# Reshaping a nanobody against a thioredoxin family protein from Flavobacterium

Target, a thioredoxin family protein from an unclassified Flavobacterium (possibly one domain of it): MAWSLFKSADEPANNIASFWIPLTASVQLNELLSASKEGFVLVFKHSTRCGISKNALKYFEKELDEVAQNNCYYLDLLNYRPVSNDIAQQWEVEHQSPQLIVLKDGKVLFSASHEQIDAKVVNRLYQI

Starting design, a nanobody, with both chains numbered sequentially: QVQLQESGGGLVQAGGSLRLSCAASGIISNIIFMAWYRQTPGKQRERIAIIYSGDITGYVDSVKGRFTISRDDAKNTMYLQMNSLIPEDTAVYYCNLLKLTSDGPEDFWGRGTQVTVSS

The predicted pose of the binder on its target:
């Protein structure tokens, strides 16, 4: 009998890069802040229903340098809206979609939304 | 479009202090970070201190605890307070600013200011 349907329910949205770490629970938010004390942490908030959001994600993935891909978190806004609400409250960042948030030293370094999302800014942070 | 001007360099006795200033003029919006670099003859420019938005800062080990970077956003000015100076701190100090422009990220540099620490 075919039980493979359970596996498809757990898969992330198709067509995203393999370097993304799923952000699916608010308990992870403290882990992200702690990880940001060792380097940069990226959070990309994305809505899978929105064509603008899909294009922003694709261009960001294409342009992001490999050195910057080690601590990148992906938040699916359709499935995990409460996590997004906790980010806005706890990190004091107004919600936007799509939105990139960069953390360093336990704080928000900057955020960008829509057409302001630019992987080249992140790449420059990793260059000395 | 953006111009940076350092000031506050000069000759100082070992153990002394200086405060460098970097005044930014022109269109200074969308700043990602500002930084101080230094360079001795024959060596590559070294980034020694960086400040991002808010109070987020970073330092190389050789200046940590002795140097403090800060910003005054109202004056569009960055500072480097340098304490407990040693002869090895002798260098040209450069101000750097990274901002996001319509063509992507762009660096701006000052002309530099000489700091000389005598024994």
């Amino acid at each position: 009998m075919a039980w493979s349907l359970f596996k498809s329910a757990d898969e992330p949205a198709n067509n995203i890069a393999s370097f993304w770490i799923p952000l699916t629970a608010s308990v992870q938010l403290n882990e992200l802040l702690s990880a940001s004390k060792e380097g940069f942490v990226l959070v990309f908030k994305h809505s899978t229903r929105c064509g603008i959001s899909k294009n922003a994600l694709k261009y960001f993935e294409k342009e992001l340098d490999e050195v910057a891909q080690n601590n990148c978190y992906y938040l699916d806004l359709l499935n995990y809206r409460p996590v997004s609400n906790d980010i806005a409250q706890q990190w004091e960042v107004e919600h936007q979609s799509p939105q990139l948030i960069v953390l360093k030293d336990g704080k928000v370094l900057f955020s960008a939304s829509h057409e302001q999302i630019d992987a080249k800014v992140v790449n420059r942070l990793y260059q000395i | 479009q953006v111009q940076l001007q350092e000031s506050g360099g000069g000759l100082v006795q070992a153990g002394g202090s200086l405060r460098l200033s970097c005044a930014a003029s022109g269109i200074i919006s969308n700043i990602i970070f500002m930084a101080w670099y230094r360079q001795t003859p024959g060596k590559q420019r070294e980034r020694i201190a960086i400040i991002y938005s808010g109070d987020i800062t970073g330092y190389v080990d050789s200046v940590k605890g002795r140097f403090t970077i800060s910003r005054d956003d109202a004056k569009n000015t960055m500072y480097l307070q340098m304490n407990s100076l040693i002869p090895e701190d002798t260098a040209v100090y450069y101000c750097n600013l990274l901002k996001l422009t319509s063509d992507g990220p762009e660096d701006f540099w000052g002309r530099g200011t000489q700091v000389t620490v005598s024994s």

The structures, contacts and binding effects described here are all computed, not measured, and may be mistaken.

## 1. I32R, F33L, I56K and D107N

What happens when the starting nanobody takes these four replacements together? In CDR1, I32 packs against target V121 and F33 against target R124 and L125. In CDR2, I56 lies on target K104 and K107. In CDR3, D107 forms a salt bridge with target R124.

Prediction: the candidate is expected to hurt binding badly, and the starting design remains the current lead. The model gives no trustworthy placement for the new side chains, so their contacts cannot be described. A plausible reason is charge: K56 would bring a positive group towards two target lysines, while N107 gives up the negative charge facing R124. The four effects cannot be separated.

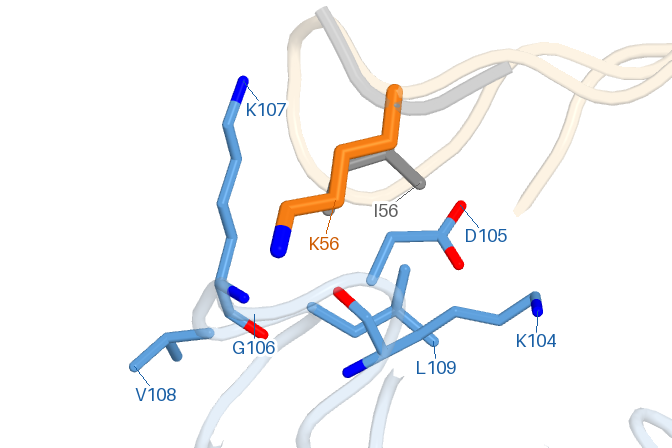
Close-up of I56K laid onto the earlier design's pose, with the old side chain in gray, the new one in orange and target residues including K104, K107 and L109 in blue. In every panel, a dashed line is a polar contact in that particular model; only those that persist from model to model count as bonds in the text.

## 2. Y52L

Would a smaller, purely aliphatic side chain serve at CDR2 position 52? In the starting design, Y52 packs on target F40, K104, L109 and L125.

Prediction: this replacement is predicted to improve binding by a large margin, and Y52L is carried forward. L52 keeps F40 and L109 but gives up K104 and L125. The pose also shifts: the binder's I50 now packs on target I128, L98 moves from R124 to V121, and R47 hydrogen-bonds to the backbone of R124. I56 loses K107 and P105 loses K120. The likely gain is that a less bulky side chain lets the nanobody settle differently, with more nonpolar contact elsewhere.

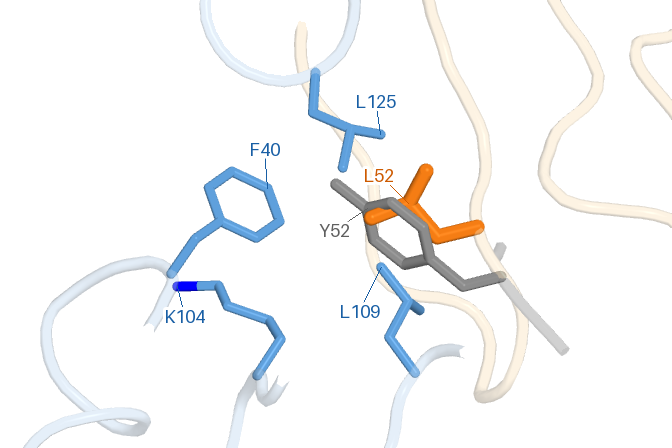
Close-up of Y52L with target residues F40, K104, L109 and L125.

## 3. F33A, S53P, L100F and D107N

Can the current lead absorb four replacements across its three loops? F33 packs on target R124 and L125, S53 makes only slight contact with L109, L100 sits against A112 and Q116, and D107 holds its salt bridge with R124.

Prediction: the candidate ranks much lower, so none of the four is kept. Again the model offers no reliable placement for the changed residues. F33A removes an aromatic ring and D107N a negative charge, and either loss could weaken the hold around R124, but the set does not show which replacement matters most.

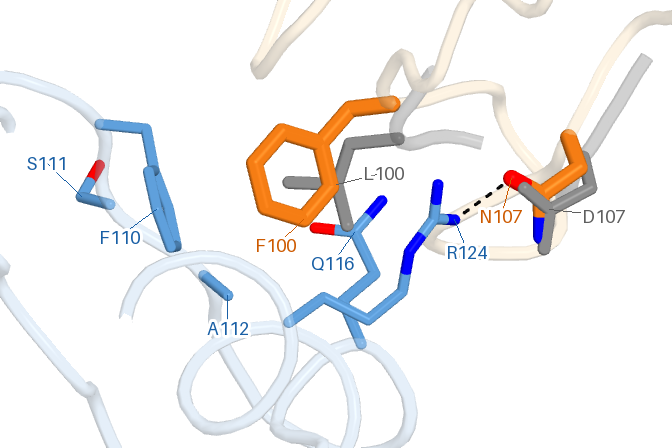
Close-up of L100F and D107N with target residues F110, S111, A112, Q116 and R124.

## 4. G104L

Is there room for a side chain at CDR3 position 104? G104 lies at the edge of the interface, lightly touching target E115 and Q116.

Prediction: the replacement is predicted to impair binding, and G104 stays. L104 makes only slight contact with E115 and none with Q116, although the binder's R47 gains a hydrogen bond to the backbone of Q127. The probable trouble is a greasy side chain placed beside charged and polar residues that offer it little.

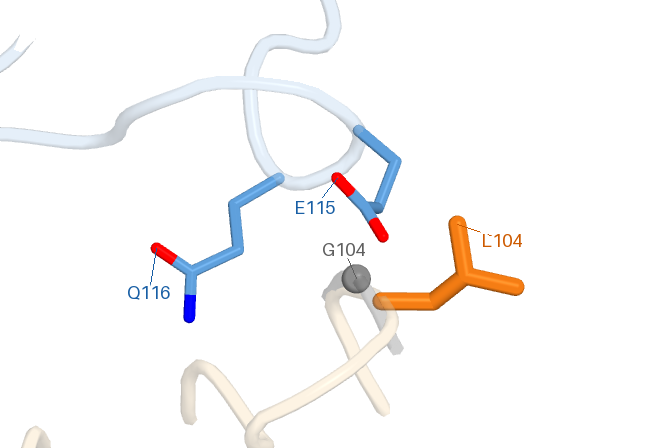
Close-up of G104L with target residues E115 and Q116.

## 5. G54F

What does an aromatic ring do at CDR2 position 54? G54 has no side chain and just grazes target K107.

Prediction: G54F is predicted to be helpful, and it joins the current lead. F54 now packs on K107. The ring probably adds contact surface along the lysine's carbon chain, where glycine had nothing to offer.

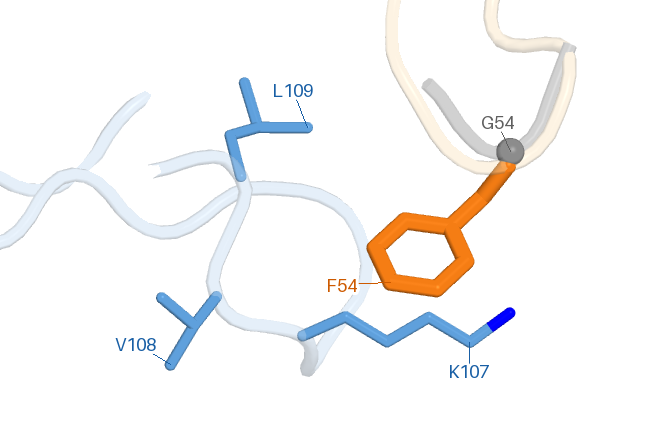
Close-up of G54F with target residues K107, V108 and L109.

## 6. S53I, F54W, S102N and P105S

Do four replacements in CDR2 and CDR3 add up to anything? S53 lightly touches target L109, F54 packs on K107, S102 brushes E115 and Q116, and P105 packs on D118 and V121.

Prediction: the candidate is predicted to be harmless, ranking level with the current lead, which is left as it is. I53 packs on L109, and W54 keeps K107 while hydrogen-bonding to the backbone of V108. N102 changes little, but S105 has a looser hold on D118 and V121. Elsewhere, Y37 hydrogen-bonds to R124 and R47 to the backbone of L125. Gains and losses may cancel, though the set cannot prove it.

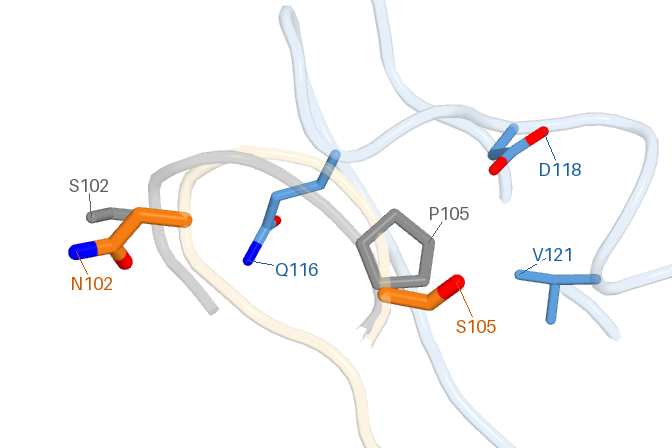
Close-up of P105S and S102N with target residues Q116, D118 and V121.

## 7. I50R

Could a positive charge work at CDR2 position 50? I50 packs on target I128, one nonpolar side chain against another.

Prediction: this replacement is expected to hurt, and I50 is retained. R50 still packs on I128 and even hydrogen-bonds to the backbone of L125. The likely cost is placing a charged group in a nonpolar spot, which the extra hydrogen bond does not seem to repay.

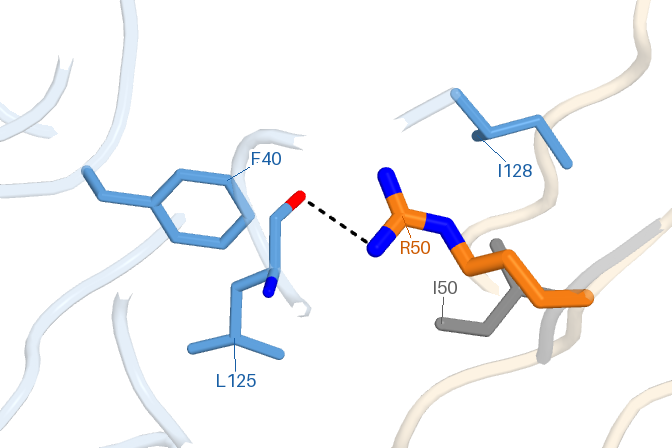
Close-up of I50R with target residues F40, L125 and I128.

## 8. I32M

Does a longer, more flexible nonpolar side chain suit CDR1 position 32? I32 packs on target F110 and V121.

Prediction: the candidate ranks lower, and I32 remains. M32 packs on the same two residues, so the contacts do not explain the result.

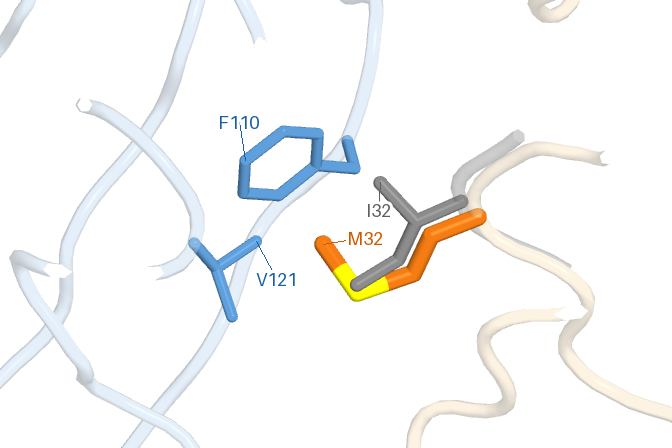
Close-up of I32M with target residues F110 and V121.

## 9. S29P, I32V, S53P and D103A

What if two CDR1 replacements meet one in CDR2 and one in CDR3? I32 packs on target F110 and V121, S53 lightly touches L109, D103 lightly touches E115, and S29 has no steady contact with the target.

Prediction: together they are predicted to improve binding, and all four are carried forward. V32 keeps F110 but loses V121, P53 now packs on L109, A103 still only grazes E115, and P29 remains clear of the target. The firmer nonpolar contact at L109 may contribute, as may the removal of D103's negative charge near E115, but no single replacement can claim the gain.

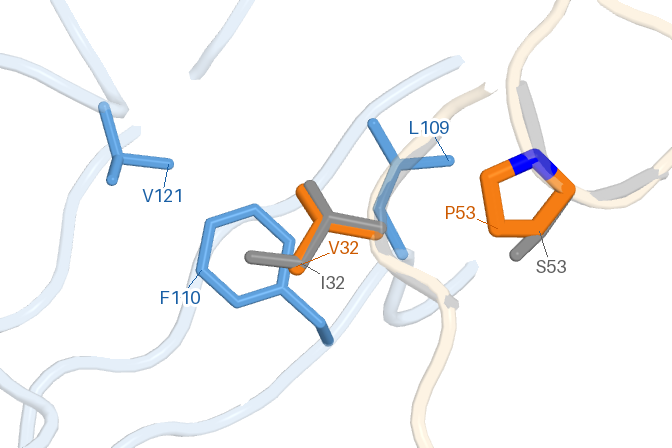
Close-up of I32V and S53P with target residues L109, F110 and V121.

## 10. I50L, I56V, L100Y and T101E

How does the current lead respond to two changes in CDR2 and two in CDR3? I50 packs on target I128, I56 on K104 and D105, and L100 on A112 and Q116, while T101 just touches Q116.

Prediction: the candidate is predicted to impair binding severely, and none of it is adopted. L50 loses I128 and only grazes L125. V56 keeps both its contacts. Y100 spreads weak contact over F110, A112, Q116 and V121, and E101 still only brushes Q116. The backbone of S102 gains a hydrogen bond to Q116, but P105 no longer packs there. Weaker nonpolar packing is the likeliest common thread, with the blame unassigned.

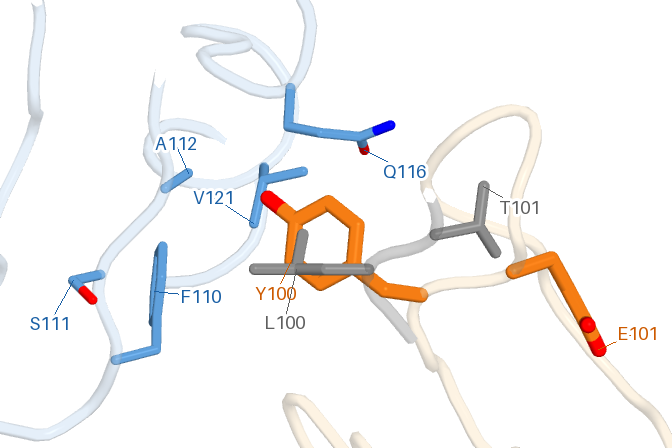
Close-up of L100Y and T101E with target residues F110, S111, A112, Q116 and V121.

## 11. G104L

Does leucine at position 104 fare differently now that the surrounding loops have changed? G104 still makes light contact with target E115 and Q116.

Prediction: the replacement is predicted to be harmful here too, and glycine stays. L104 now packs on E115, and Y37 gains a hydrogen bond to R124, yet neither rescues the candidate. A nonpolar side chain against a charged glutamate remains a reasonable suspect.

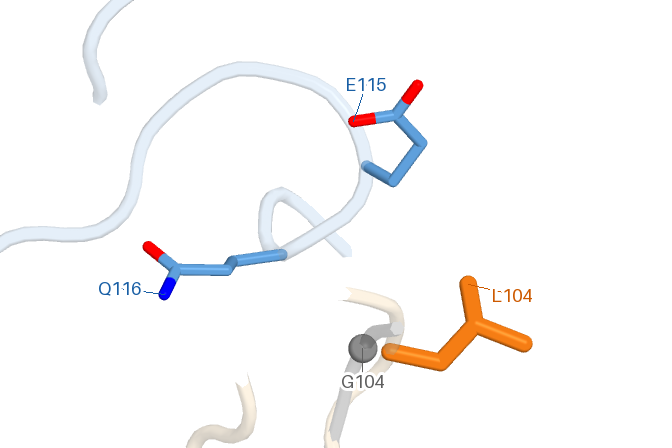
Close-up of G104L in the later design with target residues E115 and Q116.

## 12. I56L

Are isoleucine and leucine interchangeable at CDR2 position 56? I56 packs on target K104 and D105.

Prediction: binding is expected to stay about the same, and I56 is kept. L56 holds K104 but loses D105. The two side chains are equal in size and both nonpolar, which fits the small effect.

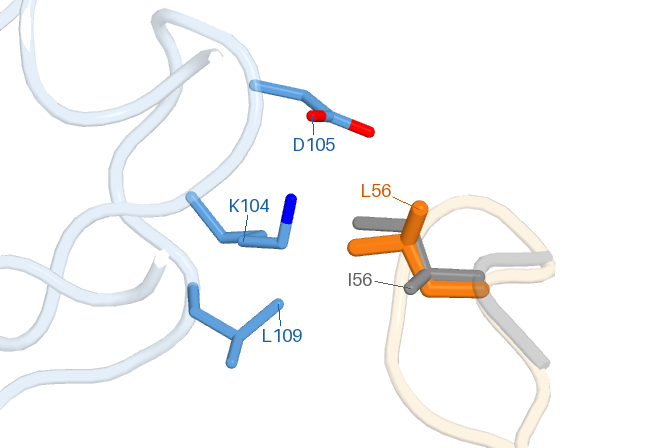
Close-up of I56L with target residues K104, D105 and L109.

## 13. K99A, L100I, G104R and D107F

Can CDR3 take four replacements at once? K99 has no steady target contact, L100 packs on target A112 and Q116, G104 lightly touches E115 and Q116, and D107 forms the salt bridge with R124.

Prediction: the candidate ranks far lower, and the current lead stands. F107 packs on R124 but cannot form a salt bridge, and the binder's N96 also loses its hydrogen bond to R124. I100 keeps Q116 but not A112, while R104 touches no more than glycine did. Losing the negative charge opposite R124 is a likely contributor, though not an isolated one.

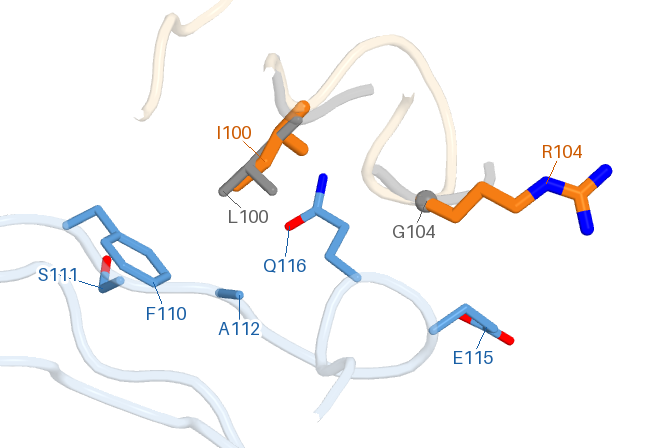
Close-up of L100I and G104R with target residues F110, S111, A112, E115 and Q116.

## 14. L100R

What does a long, positively charged side chain do at CDR3 position 100? L100 packs on target A112 and Q116.

Prediction: L100R is expected to hurt, so leucine remains. R100 leaves both residues and packs on V121. Around it, V32 swaps F110 for V121, L98 loses V121, and N96 loses its hydrogen bond to R124. New hydrogen bonds, from Y37 to R124 and from R47 to the backbone of L125, do not appear to compensate. A charged side chain probably fits this largely nonpolar site poorly.

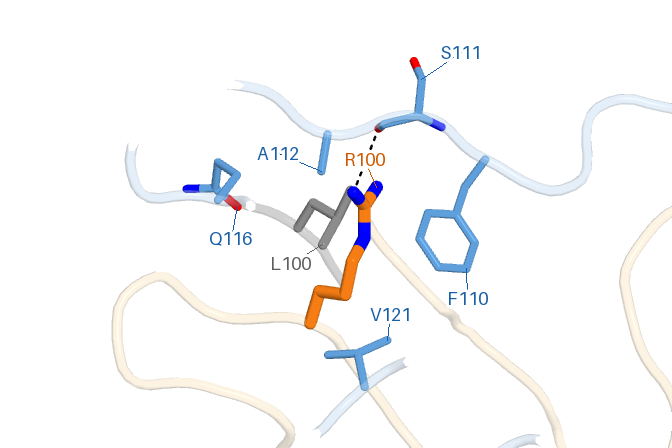
Close-up of L100R with target residues F110, S111, A112, Q116 and V121.

## 15. Y59S

How much does the tyrosine at CDR2 position 59 matter? Y59 makes only slight contact with target I128.

Prediction: the replacement is predicted to be neutral, and Y59 stays. S59 touches I128 just as lightly. With so little contact to begin with, a smaller side chain probably has little to lose.

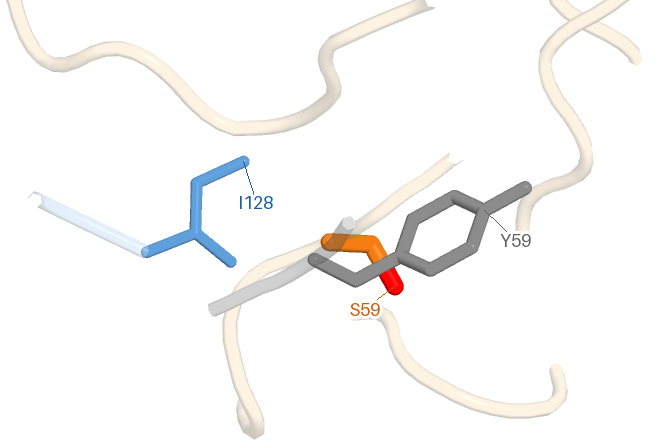
Close-up of Y59S with target residue I128.

## 16. P29R, I31V, K99M and E106A

Do replacements away from the target change anything? None of P29, I31, K99 or E106 has steady contact with it.

Prediction: the candidate ranks level with the current lead, and none of the four is taken up. The new residues stay out of contact as well, which is consistent with the flat result.

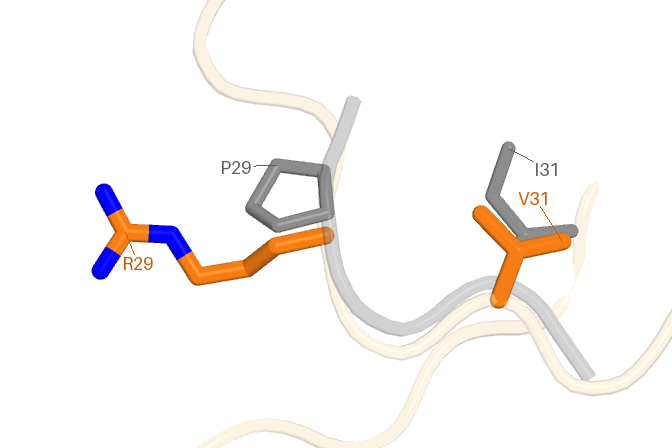
Close-up of P29R and I31V, where no target residue is close enough to be drawn.

## The overall best

The best-ranked design is the one reached with candidate 9. It carries Y52L, G54F, S29P, I32V, S53P and D103A, and is predicted to bind far better than the starting design: QVQLQESGGGLVQAGGSLRLSCAASGIIPNIVFMAWYRQTPGKQRERIAIILPFDITGYVDSVKGRFTISRDDAKNTMYLQMNSLIPEDTAVYYCNLLKLTSAGPEDFWGRGTQVTVSS

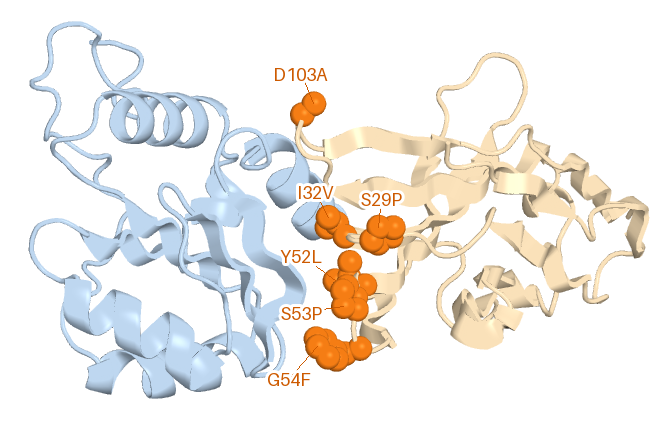
The whole final complex, with the target in pale blue, the binder in pale orange and the side chains that differ from the start as orange spheres.

## What does this target want from a binder?

The predictions favor a mostly nonpolar surface with one well-placed negative charge. In CDR2, L52 suits F40 far better than tyrosine does, I50 suits I128 better than arginine, and an aromatic residue at 54 covers K107. Position 56 accepts isoleucine or leucine beside K104. P53 packs on L109, but its benefit is seen only within a group.

In CDR1, methionine at 32 is unfavorable, while valine appears in an improved group. F33 packs on R124 and L125, and both sets that replace it rank far lower, though never on its account alone. In CDR3, L100 is best left as leucine: arginine alone hurts, and the sets containing phenylalanine, tyrosine or isoleucine all do badly. D107 answers R124, and every set that removes its charge falls far behind, again without isolating it.

What the predictions advise against is leucine at 104 beside E115, and arginine at 50 or 100. Position 59, with its faint contact, appears free to vary.